Researcher: The target is the putative ribosomal N-acetyltransferase YdaF from Aneurinibacillus soli: MLKETSELVGSCGYNNWIKEEGHRGEIGYDLGKEYWGQGIAAEVLEAMLDYGFTEMKLNRVEALVEPENIASIKMLKRIGFQKEGLLRDYQFVKGKFIDLEMHSLLKRDRMIQDTK

The starting minibinder is: MRRVAIDRVIGGDRYRLVFEIDDDDRLTMVFLYVNGELRMPWMFVGVNFADVDPEDMFEYQVRRYRRFSGLADDLEDFDDYRFRF

A model of the two together, with the target as the first chain:
Amino acid sequence: MLKETSELVGSCGYNNWIKEEGHRGEIGYDLGKEYWGQGIAAEVLEAMLDYGFTEMKLNRVEALVEPENIASIKMLKRIGFQKEGLLRDYQFVKGKFIDLEMHSLLKRDRMIQDTK
Amino acid sequence: MRRVAIDRVIGGDRYRLVFEIDDDDRLTMVFLYVNGELRMPWMFVGVNFADVDPEDMFEYQVRRYRRFSGLADDLEDFDDYRFRF
């Protein structure tokens, strides 16, 4: 676990990596607090997407997001992720099950992300 | 650039966490290898390595890997929504 710092921090990486039969990964990030600007989150997210599509040879990147997290959903859409659906009771957190939205980005979609 | 690593066998699996640290002593990447195979790469921005507890990071990353891979031995709550959007 990272020790708390007084400076702005961001981290991004892959929670899960399916290599042989899927070439896909679930990307995630940790910004510490919601008001640490989207610029840092987007910067590390773009870098890890590049890493995923090149070094990890992924074809598909998945992002799971709480439906209430409008800022993250907006950022994912701007980057080119597409919403696929709601996964009900997908994660057990602090004594309860929560819903998560599945968003995805394909390697081929990244080359044409401006065609919204 | 320099590297620091923690290697440990847990439950018969070999875990290696590699920290990549730049010339300004900032943590840039962390790579978790399981039995010699890279499984979880993570990038960091704005993190000084002096503020990192490597043993806590190792334990945390191994816990995350085991939970996401279905290998967790424990049914305790896992607060991992911090790493989802």
């Amino acid at each position: 676990m990272l020790k708390e710092t007084s400076e702005l921090v961001g981290s991004c990486g892959y929670n899960n990596w399916i290599k042989e039969e899927g070439h896909r990964g679930e990307i995630g990030y940790d910004l510490g607090k919601e008001y640490w600007g989207q610029g840092i989150a987007a910067e590390v997210l773009e870098a890890m997407l590049d890493y995923g599509f090149t070094e990890m040879k992924l074809n598909r990147v998945e992002a799971l997001v709480e439906p209430e997290n409008i800022a993250s959903i907006k950022m994912l859409k701007r980057i080119g992720f597409q919403k696929e659906g709601l996964l009900r009771d997908y994660q057990f957190v602090k004594g309860k099950f929560i819903d998560l939205e599945m968003h995805s980005l394909l390697k081929r979609d990244r080359m044409i992300q401006d065609t919204k | 650039m320099r590297r620091v690593a923690i290697d440990r066998v847990i439950g018969g699996d070999r875990y290696r966490l590699v920290f990549e640290i730049d010339d300004d002593d900032r943590l840039t990447m962390v790579f978790l290898y399981v039995n010699g195979e890279l499984r979880m790469p993570w990038m960091f921005v704005g993190v000084n390595f002096a503020d990192v507890d490597p043993e806590d990071m190792f334990e945390y990353q191994v816990r995350r890997y085991r939970r996401f891979s279905g290998l967790a031995d424990d049914l305790e709550d896992f607060d991992d929504y911090r790493f989802r959007f």

Where do they meet?

Modeller: Binder residues 41 to 45 pair as a strand with target G10, C12 and Y14, while P41 and M43 lean on a hydrophobic patch around target M48. The binder's tail puts F85 in a pocket lined by target I27, V65 and L76. All structures and outcomes here are computed, not measured. Substitutions are in the binder, and enter the working design only when their step improves on it.

Researcher: What does D53W/Y60A/F68W/D79S do?

Modeller: The original residues touch target K3, M1, N15 and K94, respectively. The variant ties with the start in silico. The pose shifts and W68 reaches target N15, N16 and E26, perhaps offsetting contacts lost at the other three positions.

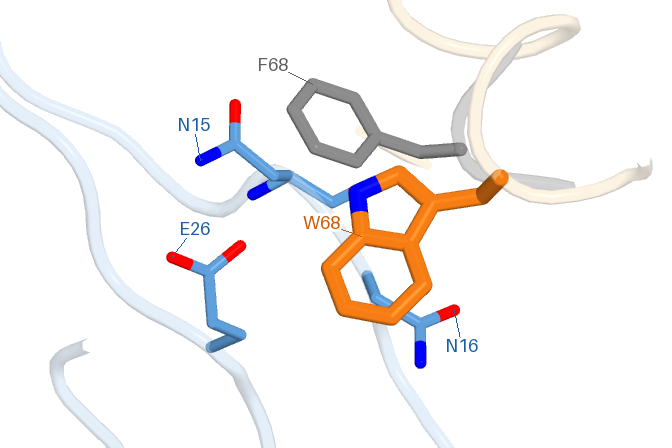
F68W beside target N15, N16 and E26, with the old side chain gray, the new orange and the target blue. Each close-up shows one of several predicted models, with close polar atoms joined by dashes; a bond that most other predictions lack is treated as absent in the text.

Researcher: And R67Y/F83Y/F85A?

Modeller: R67 has no steady partner, F83 bonds to target Y29 through the backbone, and F85 fills the pocket. This step outperforms the start in silico and becomes the working design. In a shifted pose, A85 touches only target Y29 and Y83 makes little contact, but Y67 and D74 gain hydrogen bonds around target F92 to G95. These may outweigh the lost packing.

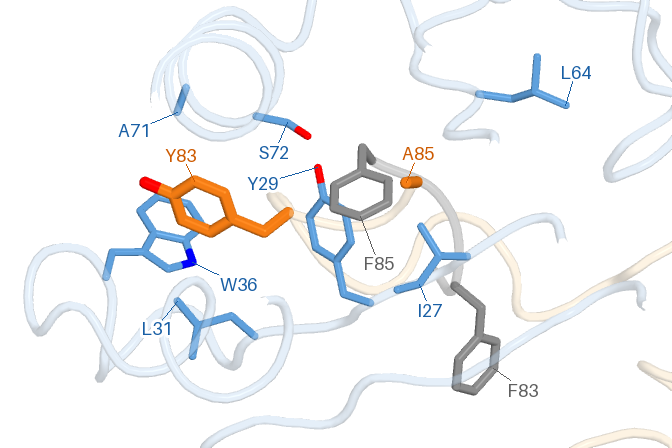
F85A and F83Y near target I27, Y29, W36 and L64.

Researcher: What about D53K/Y60F/Y83W?

Modeller: D53 and Y60 now lack steady contacts, and Y83 grazes target W36 and N69. Predicted binding is essentially unchanged. K53 and F60 reach target M1 and W83 meets target D30, possibly balanced by R64 losing its hydrogen bond to target N15.

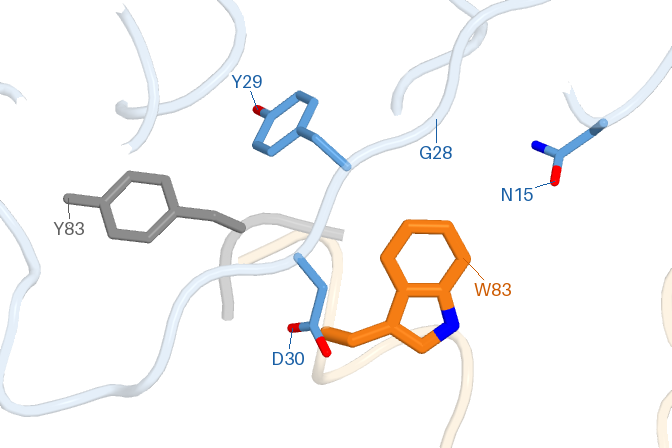
Y83W near target Y29 and D30.

Researcher: M29L/E37P/P41G/D74E?

Modeller: M29 brushes target M48, E37 pairs with target K19, P41 sits against target Y14 and the hydrophobic patch, and D74 bonds to the target's backbone. By the model, this variant is far less likely to bind. No reliable pose emerges. Adding proline and flexible glycine may disrupt the pairing strand.

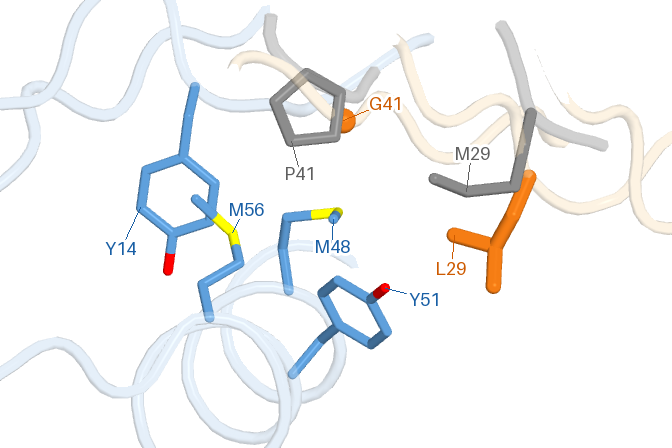
P41G and M29L with target Y14, M48, Y51 and M56.

Researcher: How does E37R/D53S/D79L/R84K fare?

Modeller: E37, D79 and R84 form salt bridges with target K19, K94 and D30, while D53 is free. It underperforms in silico. All three bridges disappear and R37 puts positive charge beside target K19, so poorer charge matching is a likely cause.

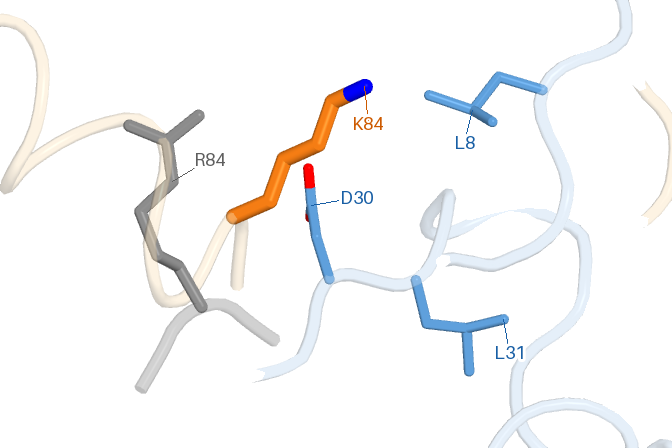
R84K near target D30 and L31.

Researcher: And F68M/D74E/R84N?

Modeller: F68 touches target N15, D74 bonds to target K94 and G95, and R84 pairs with target D30. The model makes binding less likely. The pose shifts, and although M68 and N84 keep their neighbours, the salt bridge goes and E74 detaches. The longer acid may fit poorly despite its unchanged charge.

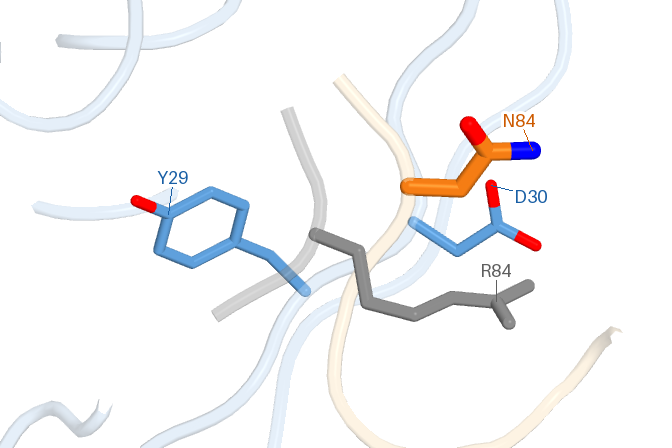
R84N near target Y29 and D30.

Researcher: What of F31D/Y60F/D74L/Y83F?

Modeller: F31 grazes target Y51, Y60 is free, Y83 is loosely engaged, and D74 holds the target's backbone. In silico, the variant underperforms. F60 meets target M1 and F83 fills the pocket F85 left, but leucine cannot make D74's hydrogen bonds. Filling the pocket apparently does not make up for the losses.

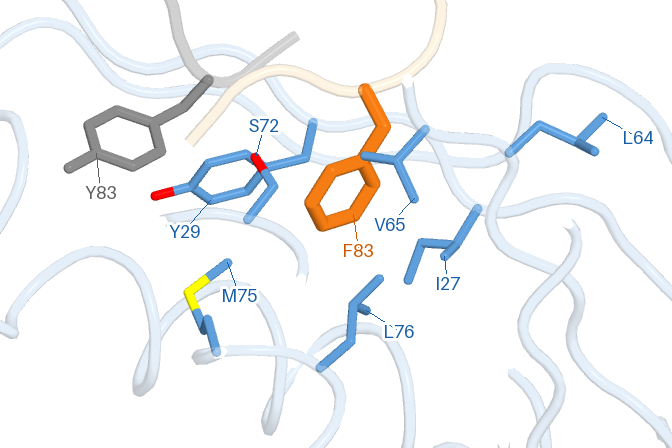
Y83F with target I27, V65, M75 and L76.

Researcher: F44Y/D53N/D80P/Y81R?

Modeller: F44 touches target S11 and Y81 target D30, while neither aspartate has a steady partner. This variant is more likely to bind, by the model, and becomes the working design. Y44 stays on target S11 as the pose shifts, P80 meets target Q91 and V93, and R81 lies against target E66, V93 and I98. Proline may steady the tail, and arginine plausibly suits the nearby glutamate.

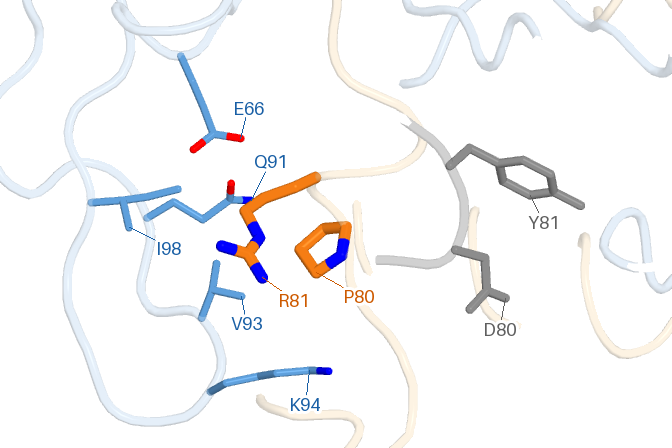
Y81R and D80P near target E66, Q91, V93 and I98.

Researcher: What happens with R39Q/W42D/P80L?

Modeller: R39 contacts target W17 and K19, W42 covers target S11 to Y14 plus G28 and Y29, and P80 touches target Q91 and V93. The step underperforms in silico. Q39 bonds to target K19, but D42 makes only a hydrogen bond to target G13, and L80 disengages. Glycines leave a flat surface that probably favors a broad ring.

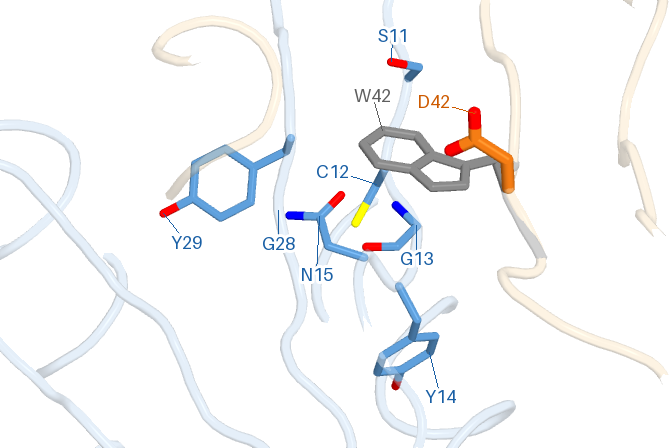
W42D over target S11, G13, G28 and Y29.

Researcher: And D24R/L71I/A72S?

Modeller: None of these loop residues holds the target. The model sees about the same likelihood of binding. Their replacements make no steady contact either, which probably explains it.

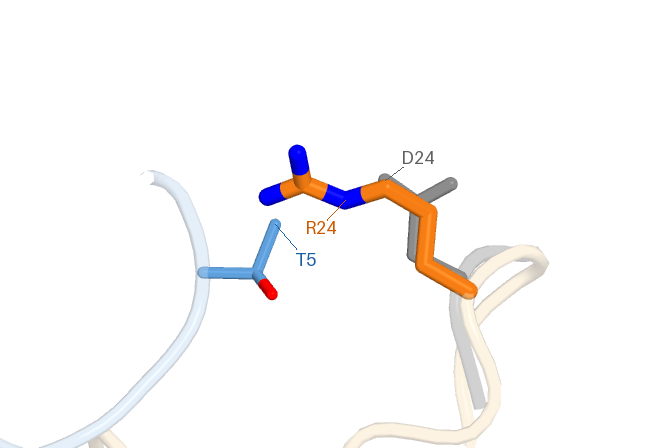
D24R with target T5.

Researcher: G11A/V30A/N48P?

Modeller: These also lack steady target partners. The result is level in silico. The new residues stay unengaged, and small contact changes elsewhere seem to matter little.

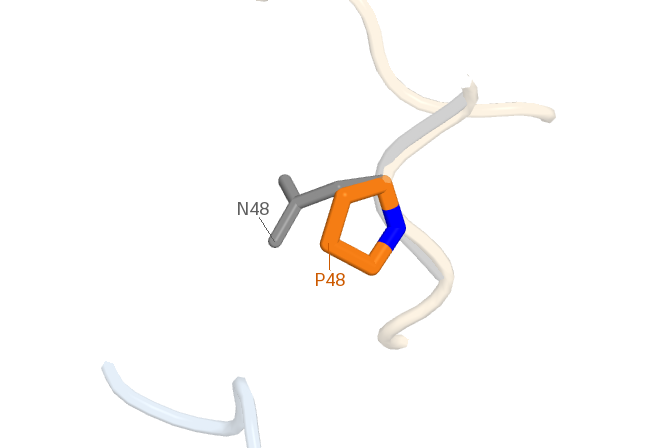
N48P, with no target residue close enough to draw.

Researcher: How about E37M/R64G/Y67H/R82A?

Modeller: E37 and R82 form salt bridges with target K19 and D30, Y67 bonds to target Q91, and R64 skims target N15. Binding becomes less likely, by the model. M37 still touches target K19, but both bridges and the hydrogen bond vanish, suggesting that these polar links matter collectively.

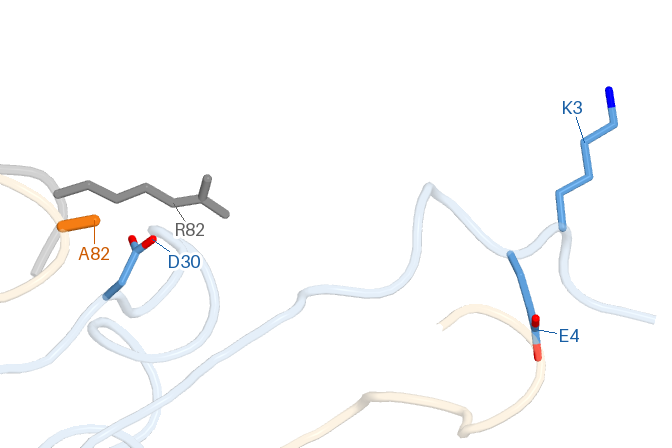
R82A near target K3, E4 and D30.

Researcher: I10V/D24R/F58L?

Modeller: None has a lasting target contact. The variant matches the working design in silico, consistent with an unchanged interface.

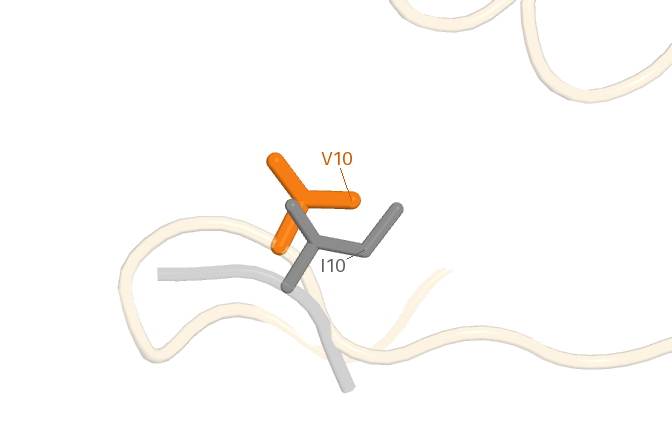
I10V, with no target residue near enough to show.

Researcher: And Y60E/Q61F/A72S?

Modeller: Only Y60 touches the target, at M1. This step outperforms in silico and is carried forward. No new residue makes steady contact, though D79 gains a salt bridge with target K94. The benefit may be indirect, and the contacts do not reveal which substitution supplies it.

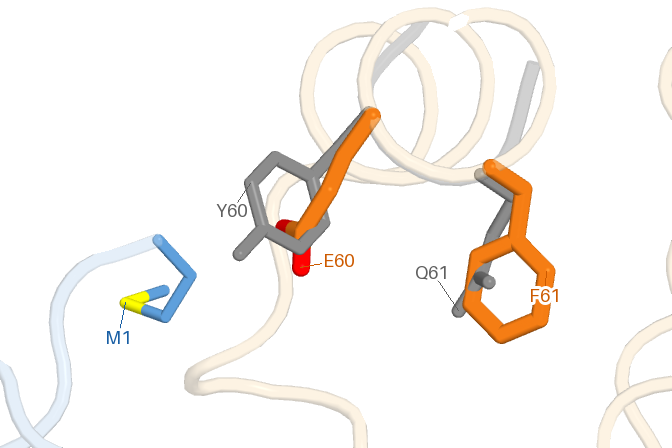
Y60E and Q61F near target M1.

Researcher: What does M29Y/W42I/Y44F do?

Modeller: M29 rests on target M48, W42 spans the flat surface, and Y44 touches target S11. The model rates this less likely to bind. F44 keeps its contact, but Y29 loosens and I42 reaches only target G13. As with aspartate, lost coverage at 42 is a plausible cause, even with a hydrophobic replacement.

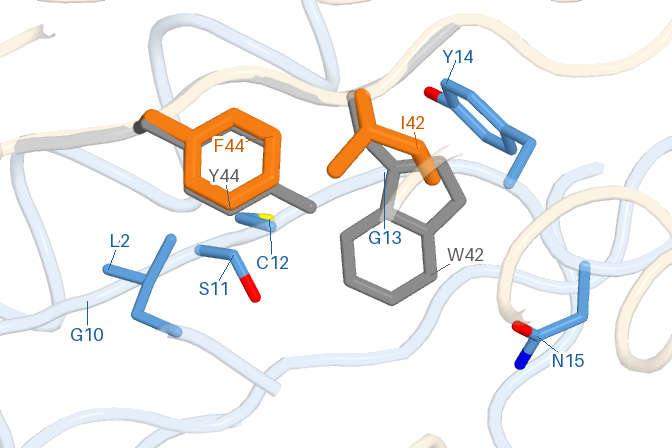
W42I and Y44F along target G10 to N15.

Researcher: And Y44N/D51A/R81W?

Modeller: Y44 touches target S11, D51 target L2, and R81 target E66, V93 and I98. It underperforms in silico. N44 makes only glancing contact, A51 none, and W81 keeps just target V93, while D79 loses its bridge. The thinner interface is probably responsible.

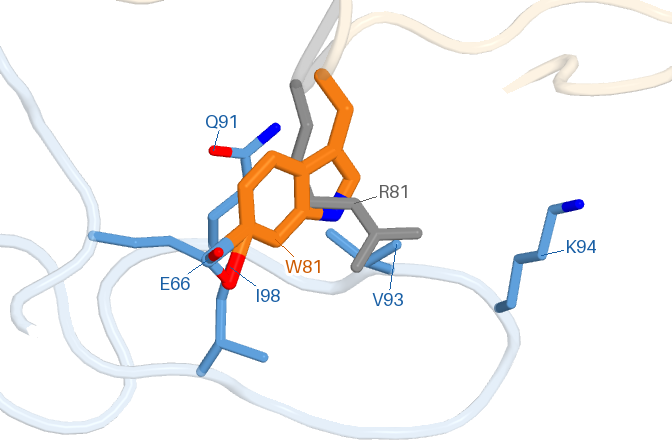
R81W near target E66, V93 and I98.

Researcher: Which design comes out best?

Modeller: The one combining R67Y/F83Y/F85A, F44Y/D53N/D80P/Y81R and Y60E/Q61F/A72S. By the model, it has a confident interface and is far more likely to bind than the start: MRRVAIDRVIGGDRYRLVFEIDDDDRLTMVFLYVNGELRMPWMYVGVNFADVNPEDMFEEFVRRYRYFSGLSDDLEDFDPRRYRA

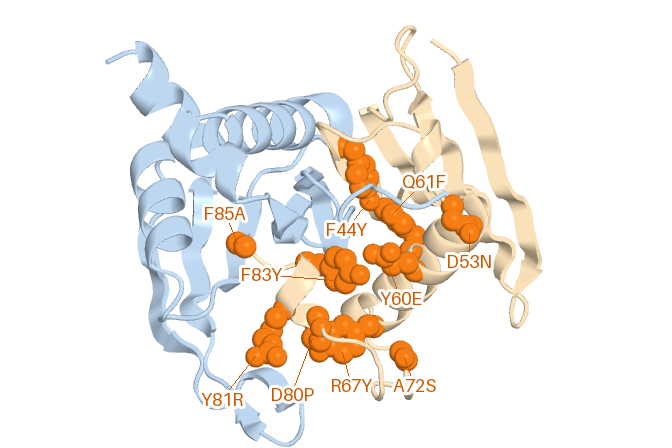
The final complex, with the target pale blue, the binder pale orange and changed side chains as orange spheres.

Researcher: What does this target want from a binder?

Modeller: The predictions favor a strand paired with target G10 to Y14, with nonpolar P41, M43 and V45 against the target's helices, tryptophan at 42 and an aromatic at 44. They also favor acids at binder 37 and 79 facing target K19 and K94, arginine at 84 near a target acid, Y67 bonding to target Q91, and P80 and R81 against target V93.

They disfavor variants that disturb the strand, shrink W42 or strip salt bridges, and they do not require an aromatic in the pocket. Because the substitutions come in groups, each single-position preference remains an inference.